Nanobody substitutions against a Nocardioides DUF3263 domain-containing protein

The target was a DUF3263 domain-containing protein from Nocardioides, possibly a single domain of it.

Target sequence: MVDLSPRDRELLTVEREWWKYADAKDAAIRERLGLTPETYYRALSEIIDLPGALAHDPLLVKRLRRQRQARQRQRQEGRLGRFGGPTGH

Starting nanobody, numbered sequentially along the chain: QVQLVESGGGLVQAGGSLRLSCAASGRTDGLEIVGWFRQAPGKEREIVGAIDLFDGSTYYADSVRGRVTISRDYAQNTVYLQMNSLKPEDTAVYYCAATELPFVPPEYLGKAADYWGQGTQVTVSS

Computed backbone of the complex, before any changes:
Amino acid sequence: MVDLSPRDRELLTVEREWWKYADAKDAAIRERLGLTPETYYRALSEIIDLPGALAHDPLLVKRLRRQRQARQRQRQEGRLGRFGGPTGH
Amino acid sequence: QVQLVESGGGLVQAGGSLRLSCAASGRTDGLEIVGWFRQAPGKEREIVGAIDLFDGSTYYADSVRGRVTISRDYAQNTVYLQMNSLKPEDTAVYYCAATELPFVPPEYLGKAADYWGQGTQVTVSS
Repeated sequence: MVDLSPRDRELLTVEREWWKYADAKDAAIRERLGLTPETYYRALSEIIDLPGALAHDPLLVKRLRRQRQARQRQRQEGRLGRFGGPTGH
Repeated sequence: QVQLVESGGGLVQAGGSLRLSCAASGRTDGLEIVGWFRQAPGKEREIVGAIDLFDGSTYYADSVRGRVTISRDYAQNTVYLQMNSLKPEDTAVYYCAATELPFVPPEYLGKAADYWGQGTQVTVSS
């Protein structure tokens, strides 16, 4: 299994933590990871596909993967000109 | 490849109501979050609110909480901002914004938006 880099592990740690305020998470992203919010979420979406991410934090990674899969199914149901959201039932 | 066009702005008296529309066109099936921002003259742009297109969760800034509602029309690729009890301090250019990035909380939209509209003016007279 390919290990996550220390930064990728810390990114998953930041995502796992509970944040009362968005500004506190923004500060943590900047201070602990040296990232902008855009770069953080782009990296998160790539990291969760790595085998090492699943091994490192299986509950978080499975939850995020299920969330993304559910949204993809809804997009395919809604592709008749919708935003890709639920079918409206 | 996504274009956002705001409409519905105008002049309204204090205490009145107004509904803004954000029409999305292009490859819109990848959008995750859509939201509304405003910028008054001489001030920084600030979030008004945002909606997650899939789970319907919303975020509203404290300055407008209880006076605005964001809703979506999937069939027309349109997101609405209903504003009630309007005040002169609500006078601003209102922008629609959106992101395709997954996992972004709605309150983070302003830091993660891929697309911005050109804006629509709202003027609230006393």

All structures and binding effects described here were predicted by computation, and none was measured experimentally.

Trial 1 made the substitution F54→Q in CDR2, where the phenylalanine lay against target R71, Q74 and R75. The variant ranked far lower than the baseline (the best design so far, here the starting nanobody). It could not be placed on the target with confidence. An aromatic ring can rest against arginine side chains, and a flexible, polar glutamine probably could not replace that broad surface.

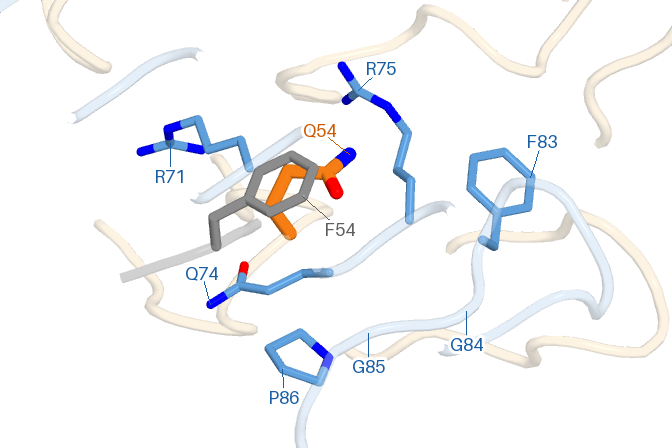
F54→Q near target R71, Q74, R75 and F83, with the old side chain in gray, the new one in orange and target residues in blue. The close-ups each come from a single predicted structure, whose polar contacts are dashed; some don't hold up in repeat predictions, and the text doesn't count them.

Trial 2 tested F103→R in CDR3. The ring had been nestled among target L44, S45, I48, L64, Q67 and R68, a largely hydrophobic helical patch. The modelled interaction became much weaker, and no reliable pose emerged. Arginine would bring a charge against nonpolar side chains and close to target R68, which probably suited neither.

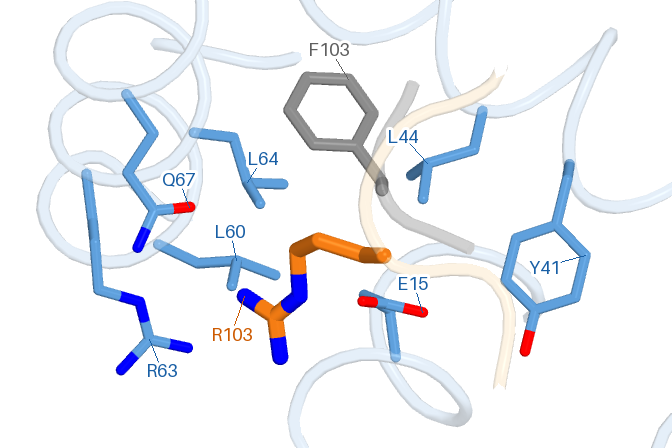
F103→R with target Y41, L44, L64 and Q67 among the surrounding residues.

Trial 3 combined L101→N + V104→I in CDR3. L101 had rested on target E38 and R42, and V104 on target Y41. The pair ranked far lower, with an uncertain binding position. Asparagine offers less nonpolar surface than leucine and isoleucine needs more room than valine, but their effects could not be separated.

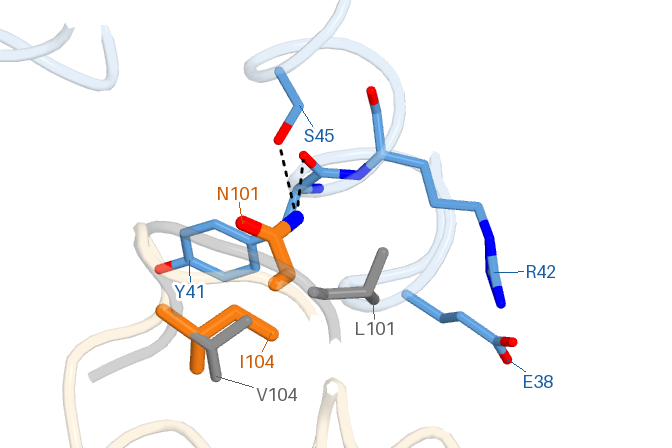
L101→N + V104→I beside target E38, Y41, R42 and S45.

Trial 4 returned to the binder ring in the patch around target L44, I48 and L64, with F103→T. Here too the modelled interaction was much weaker and the pose unresolved. Threonine is uncharged but short and partly polar, so it probably left most of the patch uncovered.

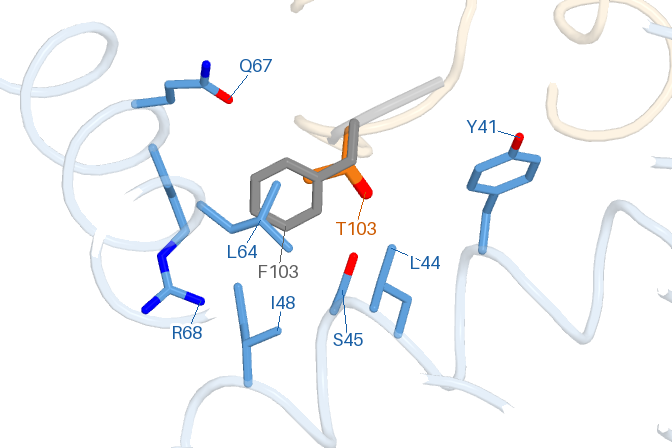
F103→T facing target L44, S45, I48, L64, Q67 and R68.

Trial 5 paired F103→G + Y108→K. F103 occupied the hydrophobic patch, while Y108, further along CDR3, touched target A22, D26, P37 and Y41 and hydrogen-bonded to the backbone of A22 and D26. The variant fell far below the baseline and had no dependable pose. Two aromatic side chains were lost at once. The other results at 103 suggested that glycine could have been enough to explain the drop, leaving the effect of lysine unknown.

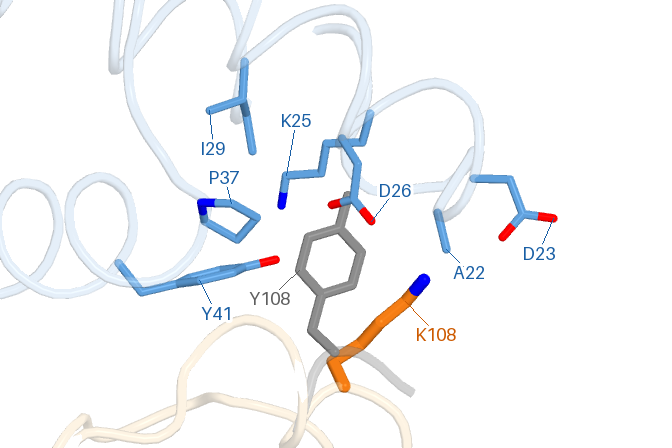
Y108→K near target A22, D23, K25, D26, P37 and Y41.

Trial 6 shortened a CDR1 side chain with E32→D. The glutamate had formed salt bridges with target R71 and R75. This ranked far lower, and the models did not settle on a complex. Aspartate keeps the negative charge but is one methylene shorter, so reach and geometry probably mattered as well as charge.

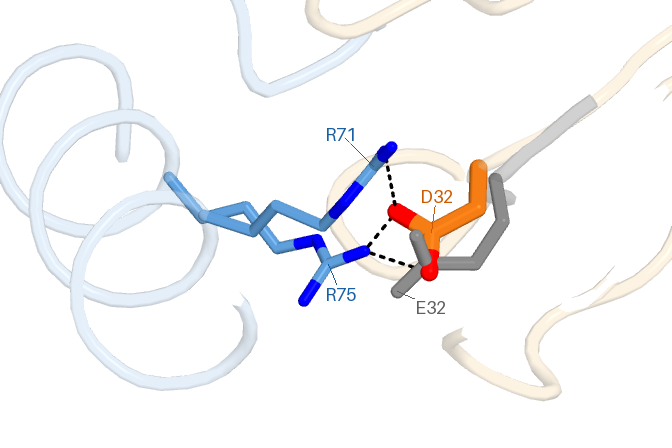
E32→D next to target R71 and R75.

Trial 7 introduced L31→F + F103→G. L31, in CDR1, only grazed target F83, whereas F103 sat against target L44, I48, L64 and their neighbours. The modelled interaction weakened greatly, leaving no trustworthy pose. Emptying the hydrophobic patch was the likelier cause, although the new ring at 31 was not tested separately.

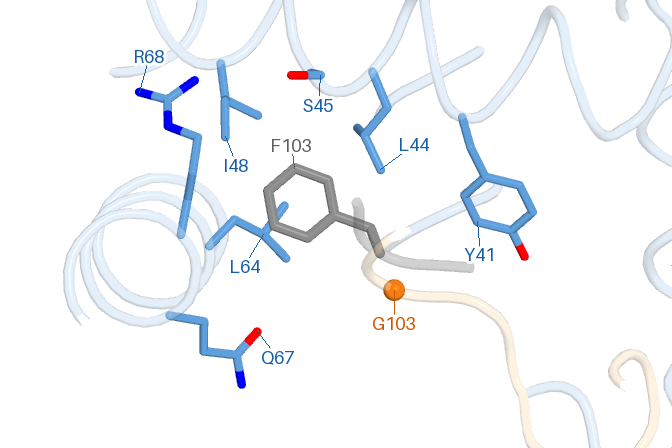
F103→G at the patch containing target L44, I48, L64 and Q67.

Trial 8 tested L101→V, at the CDR3 leucine lying on target E38 and R42. It ranked lower, though the drop was smaller than in the preceding trials, and its placement was uncertain. Valine is still hydrophobic but shorter, and may not have reached the aliphatic parts of those charged side chains. The asparagine in trial 3 would also have offered them less nonpolar contact.

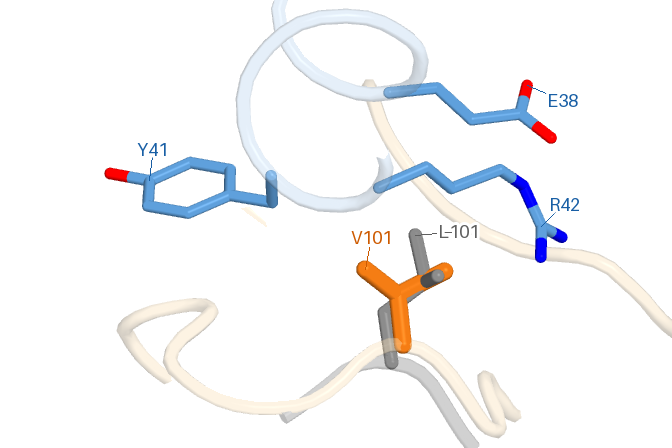
L101→V beside target E38, Y41 and R42.

Trial 9 made V104→D + Y108→R. Both original residues touched target Y41, and Y108 also contacted target A22, D26 and P37. The result was a much weaker modelled interaction, without a well-defined pose. Placing charges against a tyrosine ring and a proline may have carried a desolvation cost, but neither substitution could be blamed individually.

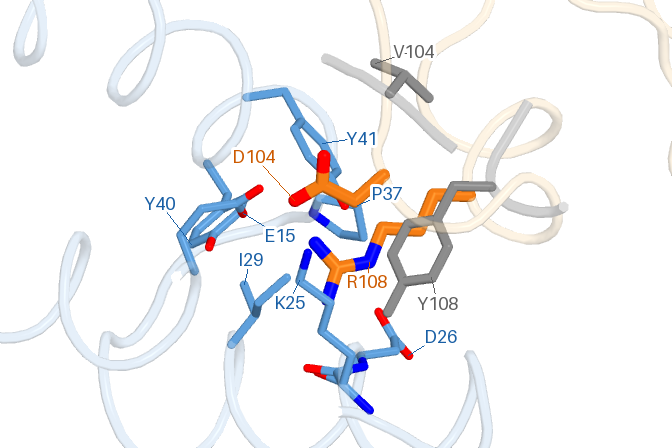
V104→D + Y108→R, overlaid on the earlier design's pose, near target K25, D26, P37 and Y41.

Trial 10 put a larger aromatic group into the patch lined by target L44, I48 and L64, with F103→W. The variant ranked far lower and could not be docked convincingly. Since tryptophan is also hydrophobic, the site probably selected for size and shape too. Phenylalanine appeared to fit where smaller, larger and charged side chains did not.

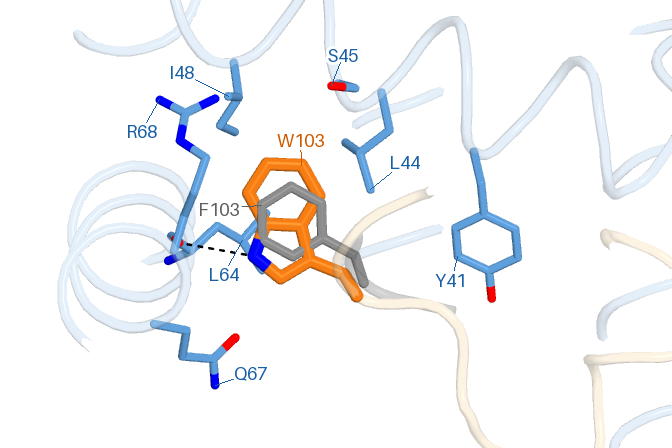
F103→W among target Y41, L44, I48, L64, Q67 and R68.

Trial 11 tested A112→V, at a CDR3 alanine that made no consistent contact with the target. The modelled interaction became much stronger, and this variant became the baseline. V112 lay against target P37 and E38, and elsewhere binder D29 gained a salt bridge to target R79. The extra methyl groups probably filled unused space at the edge of the interface, where a proline ring makes a good partner for a small hydrophobic side chain.

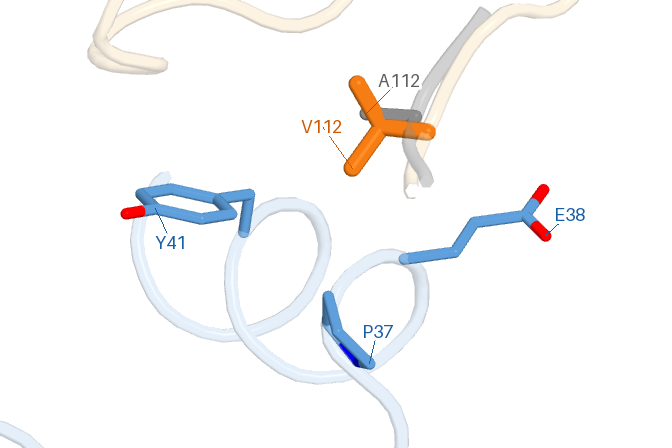
A112→V beside target P37, E38 and Y41.

Trial 12 made L31→T in CDR1. In the new baseline, this leucine only brushed target R75. The ranking was essentially unchanged, and the substitution was not kept. T31 touched target F83, so one peripheral contact seemed to have been exchanged for another of similar value.

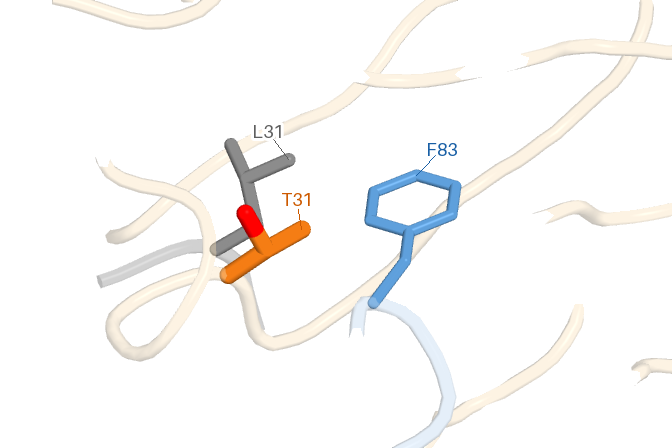
L31→T near target F83.

Trial 13 tested P102→M, at a CDR3 proline in marginal contact with target Y41 and S45. The modelled interaction stayed about the same, so the baseline was retained. M102 reached target R68. Packing along the arginine may have been offset by the loss of proline's rigidity, or may simply have contributed little.

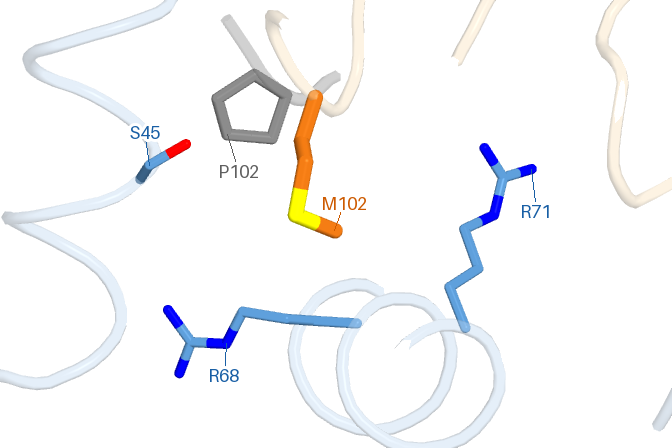
P102→M with target S45, R68 and R71.

Trial 14 combined P102→M + Y108→M. P102 made only light contact with target Y41 and S45, while Y108 now rested on target D26 and P37 and hydrogen-bonded to the D26 backbone. The pair ranked higher and was carried forward, with V112, as the baseline. M102 again met target R68, and M108 lay against target A22 and P37. Because P102→M alone had made little difference, the gain probably came from M108, on its own or together with M102. A flexible nonpolar chain may have fitted between the alanine and proline well enough to outweigh the lost hydrogen bond.

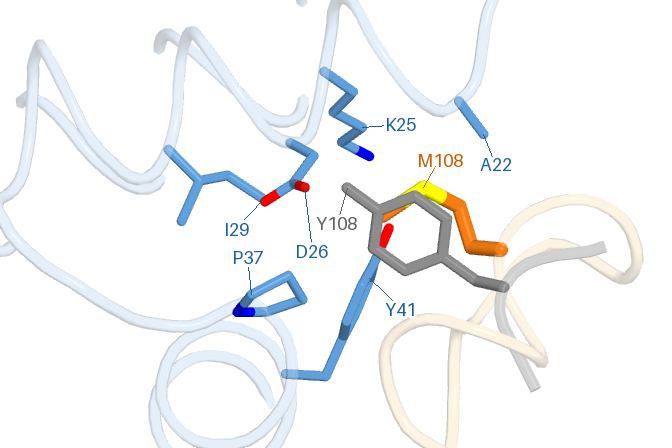
Y108→M near target A22, K25, D26, I29, P37 and Y41.

Trial 15 made F103→G + M108→R. F103 was in contact with target L44, S45, I48, L64 and Q67, and M108 with target A22 and P37. The modelled interaction was far weaker, and no pose could be trusted. Both substitutions removed hydrophobic packing. Like the earlier positive charges at 108, this arginine came with another substitution, so its own cost remained unknown.

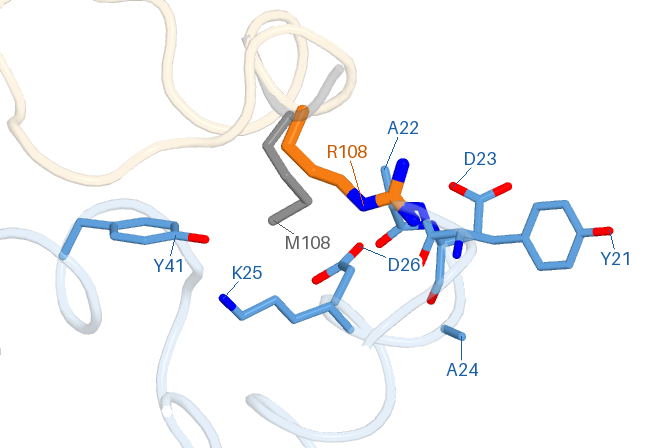
M108→R, overlaid on the earlier design's pose, near target A22, D23, K25, D26 and Y41.

Trial 16 tested G110→E, at a CDR3 position with no regular target contact. The variant ranked about level with the baseline and was not adopted. E110 did not engage the target either, and probably pointed into solvent, where a charge is easily accommodated.

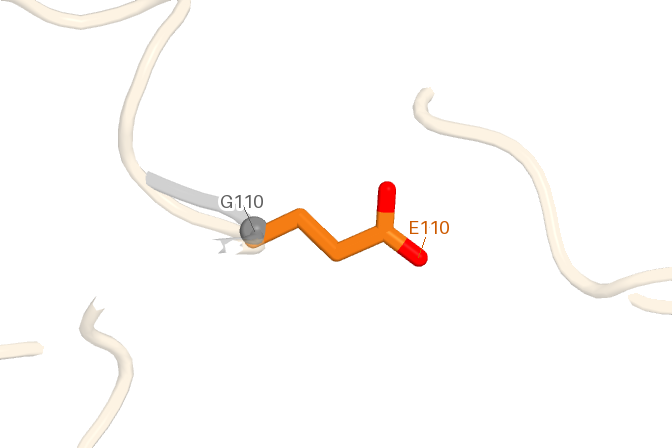
G110→E, with no target residue close enough to be drawn.

Trial 17 made D114→G, removing a CDR3 negative charge that sat close to target E38. The modelled interaction hardly changed, and the baseline stood. G114 had no lasting contact with the target. Any repulsion between the two acids may have been mild, or its relief may have been offset by glycine's flexibility.

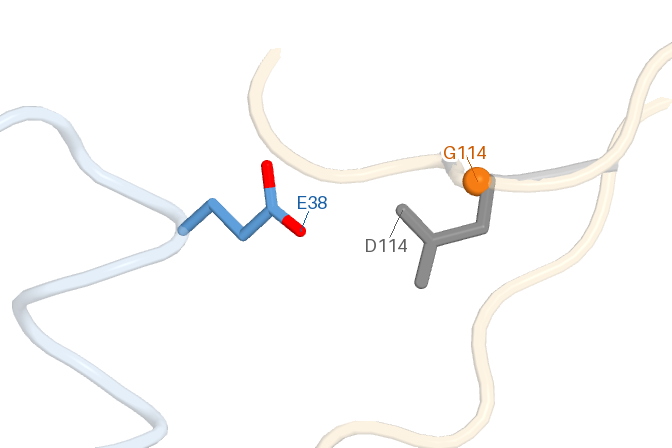
D114→G near target E38.

The best design overall came from trial 14 and carried P102→M + Y108→M + A112→V. It ranked far higher than the starting nanobody, and its interface was predicted with confidence.

Final sequence: QVQLVESGGGLVQAGGSLRLSCAASGRTDGLEIVGWFRQAPGKEREIVGAIDLFDGSTYYADSVRGRVTISRDYAQNTVYLQMNSLKPEDTAVYYCAATELMFVPPEMLGKVADYWGQGTQVTVSS

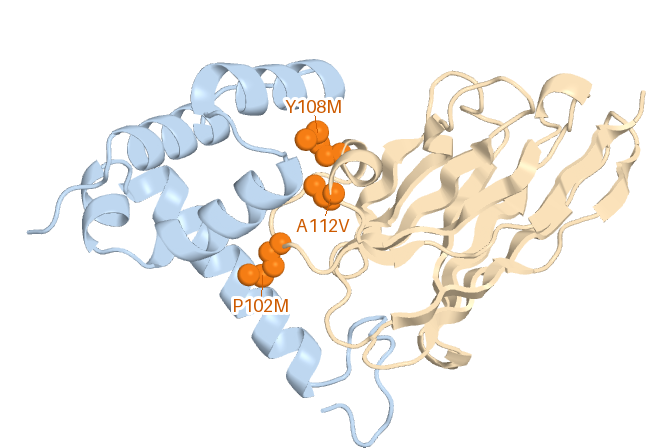
The final complex, with the target in pale blue, the binder in pale orange and the side chains that differ from the start as orange spheres.

Against this target, the predictions favored closely fitting nonpolar side chains in CDR3. The best-supported requirement was phenylalanine at binder position 103, against target L44, I48 and L64. Leucine was preferred at 101, over target E38 and R42, while binder V104 and P105 covered target Y41. The gains came around target P37, from valine at 112 and probably methionine at 108, which also reached target A22. Nearby, binder K111 formed salt bridges with target D23 and D26, though it was never varied.

At target R71 and R75, the predictions favored an aromatic ring at binder position 54 and the full length of glutamate at 32. Binder D52 and D55 also paired with target R71, and binder A24, T28, L53 and N77 surrounded target F83, but their importance was not tested.

The predictions argued against resizing or charging binder position 103, shortening 32 or 101, and replacing the ring at 54 with glutamine. Charges at 104 and 108 also looked unfavorable, but were seen only in paired substitutions. The single substitutions at 31, 102, 110 and 114 made little difference, so these positions appeared to offer the most freedom.